Minibinder design against Profftella bacterioferritin

The target was bacterioferritin from Profftella.

Target sequence: MKDNSSIIQVLNFQLINELSAANQYFLHSKICKNWGFIKISKKEYKESIEEMKHADQLIDRILMLNGEPNMRILHQFKVSKNIIEILKNDLKLEKISQITIKKGILSINKFNDYISQNILINILCDTEKHIYWLEMQLKLIKKIGLSHYIQL

Starting binder sequence: MSLFEELEEAAKEVKSEELREALKEKMREIADAFDAGENITLDDILRMQEEIAEEIDDDAYIELAVQSFDVMMIVPERKEERRAAQ

Every structure and every effect on binding described here was predicted by computation, not measured.

The first round mutated the binder from F to L at position 69, in its fourth helix. F69 had been nestled among the target's V10, F13, T100, K103 and G104. The mutation was expected to reduce affinity sharply, and the starting design remained the incumbent, the best so far. The variant could not be placed reliably on the target, perhaps because leucine could not fill a site suited to a broad, flat ring.

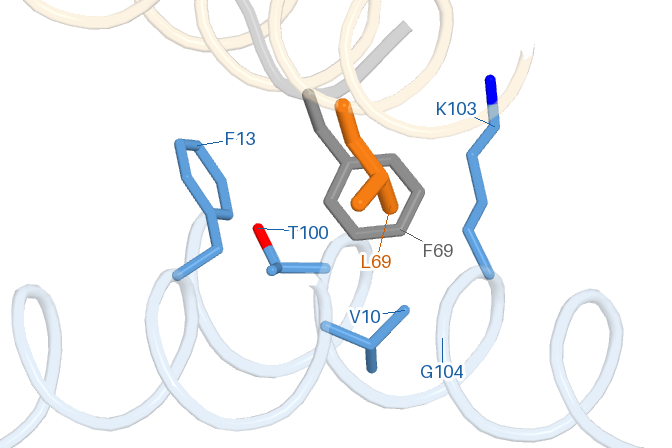
F to L at binder position 69 beside target V10, F13, T100, K103 and G104, with the old side chain gray, the new one orange and target residues blue. These views use one predicted model apiece and draw its polar contacts as dashes; a bond that most other predictions lack is treated as absent in the text.

Round two combined A to P at position 53, in the third helix, with D to S at position 58, in the fourth. A53 had grazed the target's Q76, and D58 had brushed Q76, F77 and K92. Predicted affinity fell far below the incumbent's. No trustworthy binding arrangement emerged. Proline may have distorted its helix, or the aspartate's charge may have been missed, but the two were not tested apart.

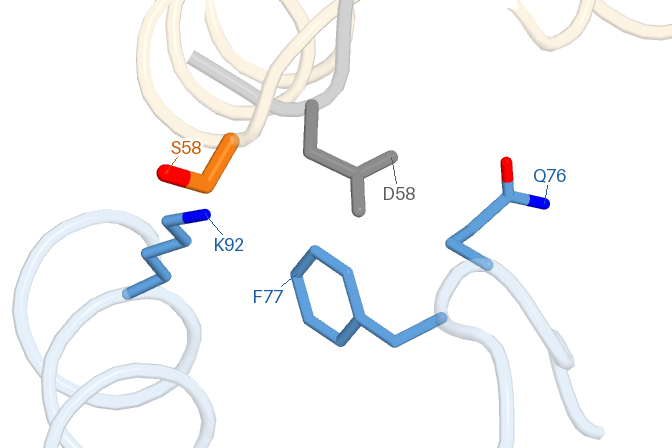
D to S at position 58, overlaid on the earlier design's pose, with target Q76, F77 and K92.

Round three made I to V at position 62, where the fourth helix rested against the target's K92, K95 and I96. This was expected to enhance affinity, and the variant became the incumbent. V62 kept K92 and I96 but gave up K95, while the binder's M72 lost touch with target V10. The contacts did not explain the gain, though a smaller hydrophobic side chain may have let the helix sit more comfortably.

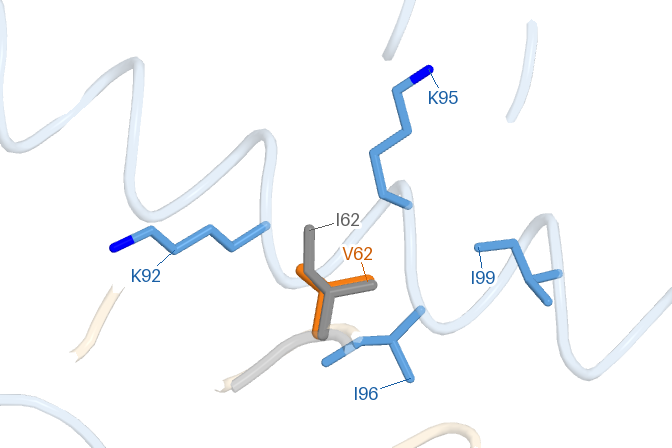
I to V at position 62, with target K92, K95, I96 and I99.

In round four, F to Y at position 69 came with M to I at position 72. F69 occupied its site between target helices, and M72 lay against the target's Q9 and F13. A large reduction in affinity was expected, so neither was kept. Y69 hydrogen-bonded to the backbone of target G104 but lost V10, and I72 retained methionine's partners. Farther off, binder D43 lost its hydrogen bond to target N70. The added hydroxyl may have displaced the ring, although the branched isoleucine could also have been responsible.

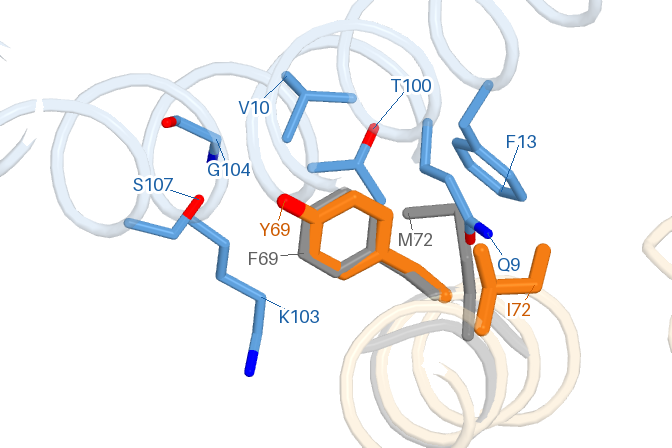
F to Y at position 69 and M to I at position 72, with target Q9, V10, F13, T100, K103, G104 and S107.

Round five tried A to M at position 65, a fourth-helix residue touching the target's I96. The incumbent stayed, as the mutation was expected to reduce affinity greatly. M65 reached target L74 as well as I96, and binder A53 met target H75, but binder V66 came away from target K103. The longer side chain probably wedged into a space that was already snug.

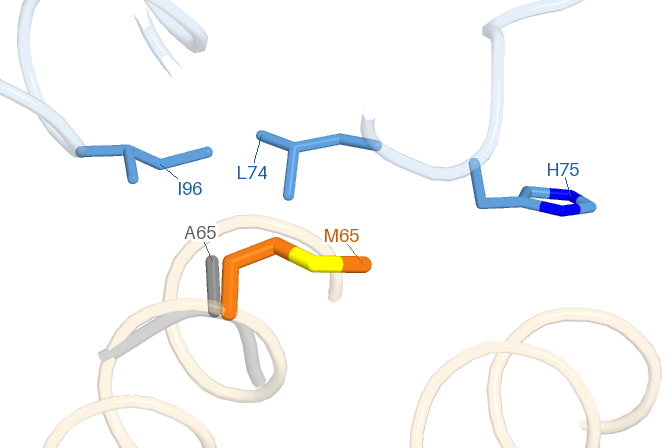
A to M at position 65, with target L74, H75 and I96.

The mutation in round six was E to A at position 50, in the third helix. E50 had leaned on L74 in a target loop and, in the starting design, had also formed a salt bridge with R72. Expected affinity dropped steeply, and glutamate was retained. A50 only skimmed target Q76, apparently lacking both the reach to cover L74 and a charge to complement R72.

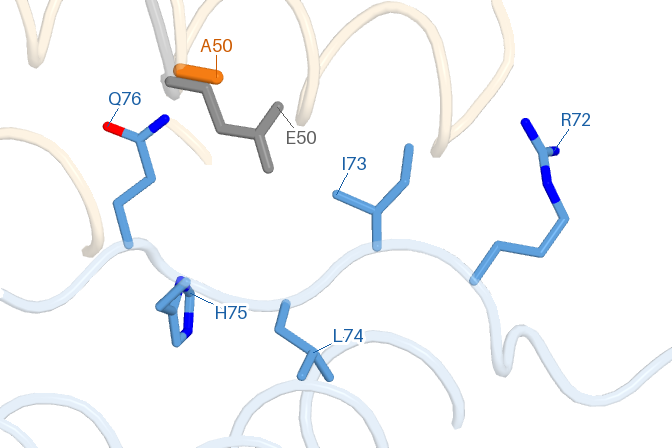
E to A at position 50, with target R72, I73, L74, H75 and Q76.

Round seven paired Y to S at position 61 with E to R at position 81, both in the fourth helix. Y61 had contacted the target's Q76 and I96, whereas E81 had no consistent partner. The pair was expected to reduce affinity substantially and was discarded. S61 made only glancing contact with target K92, R81 found no lasting partner, and binder D43 lost its salt bridge to target R72. Removing the aromatic ring was the likelier cause, though it was not isolated.

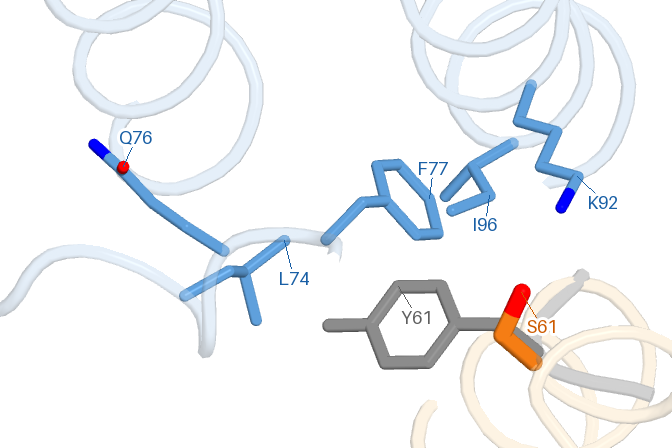
Y to S at position 61, with target L74, Q76, F77, K92 and I96.

Round eight made F to R at position 69, replacing the ring that lay among target V10, F13, T100, K103 and G104. The prediction was for much lower affinity, leaving the incumbent in place. The complex could not be modelled with confidence. A flexible, positive side chain probably suited this largely nonpolar site poorly, especially next to K103.

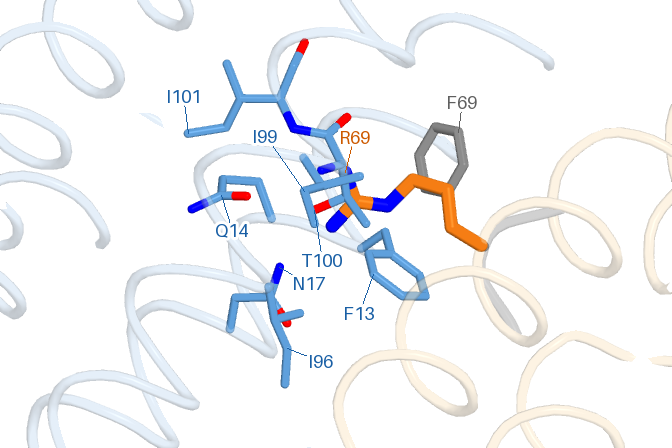
F to R at position 69, overlaid on the earlier design's pose, with target F13, Q14, N17, I96, I99, T100 and I101.

Round nine introduced V to T at position 62 and M to F at position 72. V62 had touched the target's K92 and I96, and M72 its Q9 and F13. Together they were expected to reduce affinity heavily, and both were dropped. No dependable pose was found. Either a polar hydroxyl beside I96 or a bulky ring beside F13 could have upset the fit.

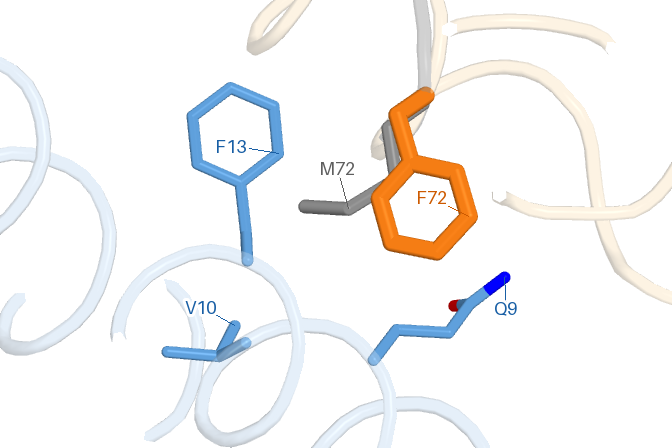
M to F at position 72, with target Q9, V10 and F13.

Round ten made R to D at position 47, a third-helix residue with no persistent contact on the target. The variant was expected to enhance affinity and took over as incumbent. D47 formed a salt bridge with target R72, binder D43 gained a backbone hydrogen bond to that same arginine, and binder L42 reached target F13. Reversing the charge probably replaced repulsion with attraction and helped seat the helix against the loop.

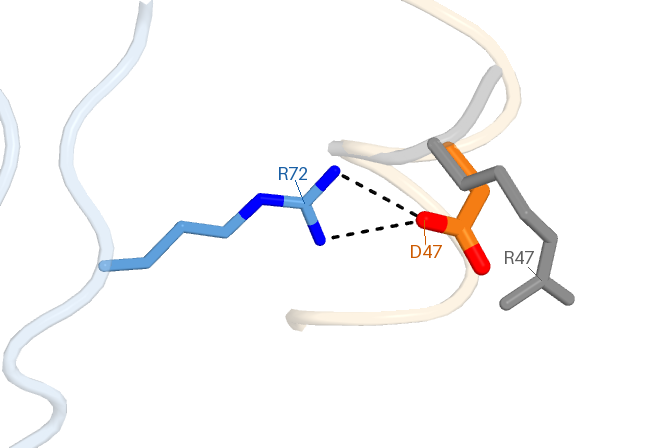
R to D at position 47, with target R72.

In round eleven came S to A at position 68, where the fourth helix lightly touched the target's F13. This was expected to reduce affinity, so serine stayed. A68 made fuller contact with F13, which left the decline without an evident explanation.

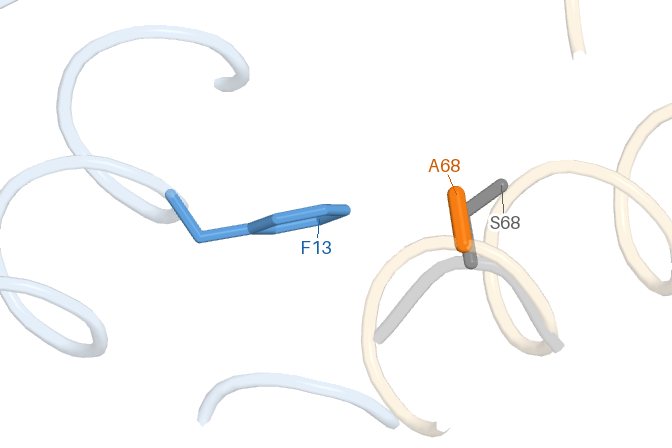
S to A at position 68, with target F13.

Round twelve joined E to T at position 50 with E to L at position 77, in the fourth helix. E50 had formed a salt bridge with target R72 and lain against L74, while E77 had hydrogen-bonded to target S5. Affinity was expected to suffer a large reduction, and the incumbent stood. T50 scarcely reached R72, L77 had no stable partner, and binder L42 lost target F13. Shortening and neutralizing position 50 echoed round six, but the lost hydrogen bond may also have contributed.

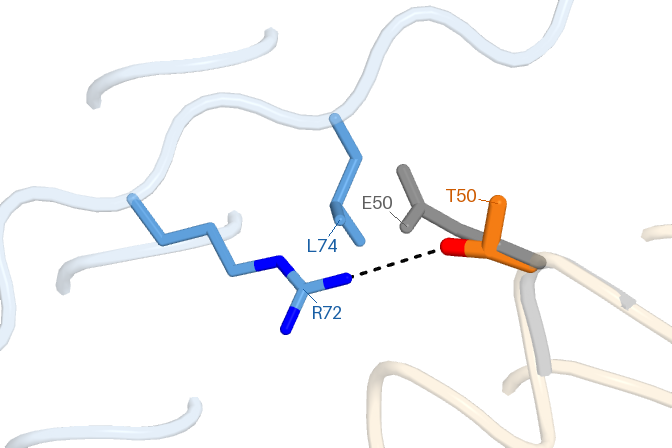
E to T at position 50, with target R72 and L74.

Round thirteen made E to R at position 50 alone, replacing the glutamate that engaged target R72 and L74. With affinity expected to decline, it was not adopted. R50 put a positive charge close to R72. The binder's Q49 picked up target L74 and H75, and its D58 met target F77, but its L42 lost target N12, F13 and I16. Repulsion may have shifted the helix, with the new contacts perhaps explaining why arginine cost less than alanine had.

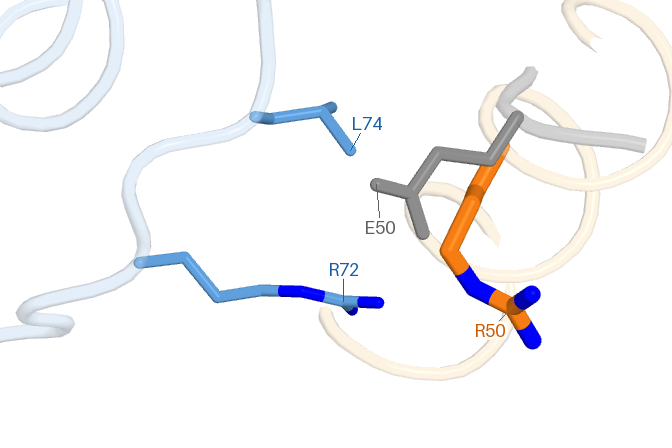
E to R at position 50, with target R72 and L74.

Round fourteen combined E to P at position 54, in the third helix, with P to T at position 76, in the fourth. Neither original residue had a regular partner on the target. The pair was expected to enhance affinity, and both passed into the new incumbent. P54 stayed clear of the interface, while T76 settled against target S5, S6 and Q9 and hydrogen-bonded to Q9. Binder E80 now touched target D3 despite their matching charges, and binder E77 lost its bond to target S5. Removing a mid-helix proline and adding a hydroxyl offered a plausible explanation, but neither mutation was tested alone.

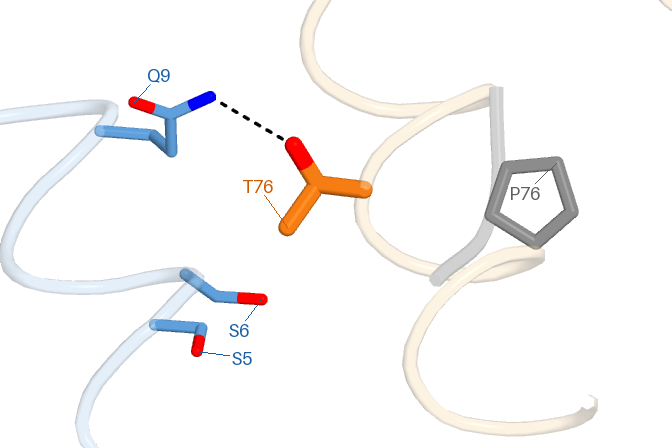
P to T at position 76, with target S5, S6 and Q9.

Round fifteen tested E to R at position 80, in the fourth helix. E80 had contacted the target's S5 and negatively charged D3, with a hydrogen bond to S5. Expected affinity was essentially unchanged, and the incumbent was kept. R80 formed a salt bridge with D3, hydrogen-bonded to its backbone and touched target F111, but gave up S5. One set of polar interactions seemingly substituted for another.

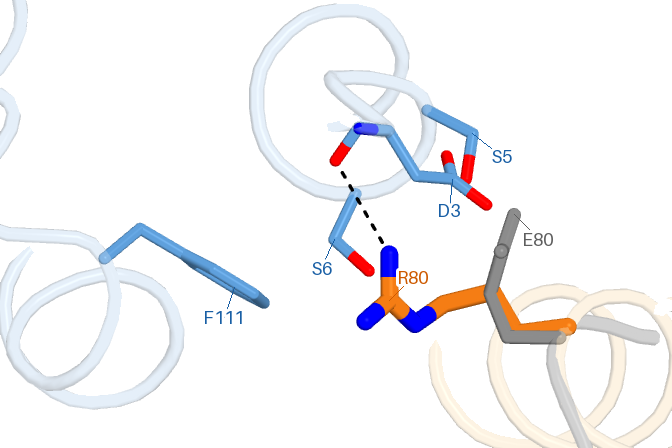
E to R at position 80, with target D3, S5, S6 and F111.

Round sixteen made E to L at position 80, again replacing the residue beside target D3 and S5. This was expected to reduce affinity markedly and was set aside. L80 kept only contact with D3. Binder E77 gained a salt bridge with target K110, while binder V62 lost target K92. Since glutamate and arginine had fared alike, hydrogen bonding probably mattered more here than the sign of the charge.

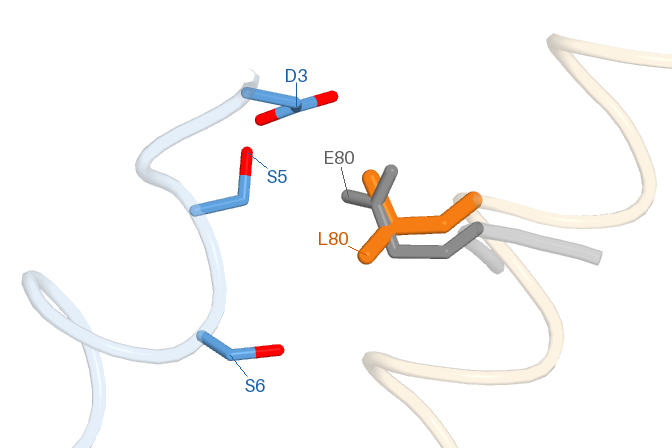
E to L at position 80, with target D3, S5 and S6.

Round seventeen brought L to Y at position 42 together with D to E at position 47, both in the third helix. L42 had rested on the target's N12, and D47 had paired with R72. A large loss of affinity was expected, and the incumbent held. Y42 moved to target F13 and I16, and E47 failed to keep the salt bridge. Binder D43 lost its hydrogen bonds to target N70 and R72, and binder F69 lost target G104. Either enlarged side chain might have pushed the helix off the loop.

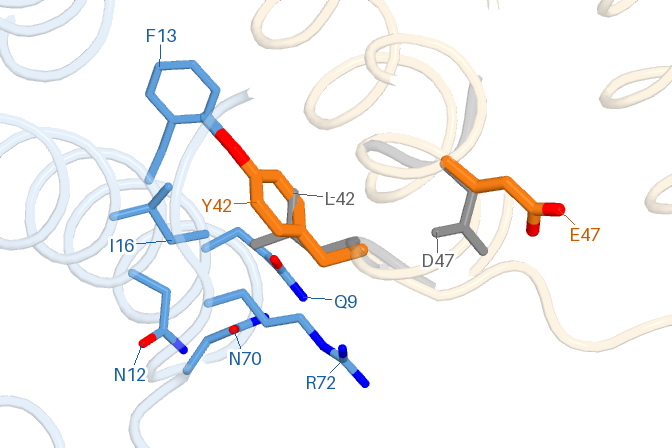
L to Y at position 42 and D to E at position 47, with target Q9, N12, F13, I16, N70 and R72.

The best design overall came from round fourteen. It carried R to D at position 47, E to P at position 54, I to V at position 62 and P to T at position 76. Its interface was modelled with confidence, and it was expected to have much greater affinity than the starting design.

Final binder sequence: MSLFEELEEAAKEVKSEELREALKEKMREIADAFDAGENITLDDILDMQEEIAPEIDDDAYVELAVQSFDVMMIVTERKEERRAAQ

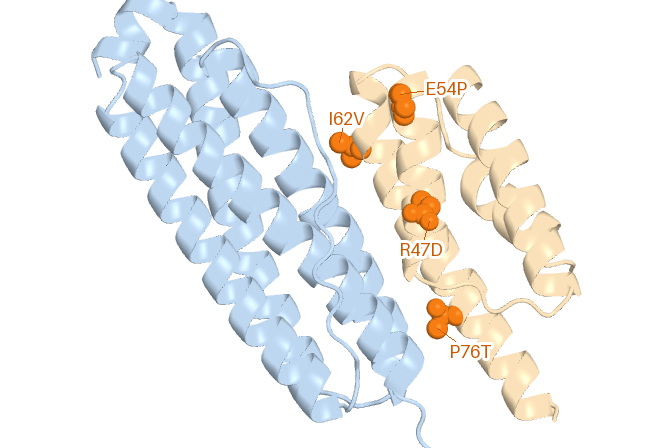
The final complex, with the target pale blue, the binder pale orange and side chains that differ from the start shown as orange spheres.

The predictions favored a closely fitted hydrophobic face on the binder's fourth helix. Phenylalanine at position 69, among target V10, F13, T100, K103 and G104, outperformed every variant that replaced it. Beside target I96, small side chains were preferred, alanine at 65 and valine at 62, along with the tyrosine at 61, which also hydrogen-bonded to target H75 in the final design. M72 against target Q9 and F13 was worth keeping, although mutations at 61 and 72 were only tested in pairs. The binder's V66, D70 and M73 also contacted the target but went untested.

On the third helix, the predictions favored acidic residues around the target's R72: aspartate at 47 and glutamate at 50, alongside the untested D43. Toward the target's N-terminus they favored polar side chains, with glutamate or arginine at 80 and, less certainly, threonine at 76. They argued against positive charge facing R72, a short side chain at 50, added bulk at 65, alanine at 68 and leucine at 80. A new contact alone was a poor guide, since several variants gained one and still lost predicted affinity.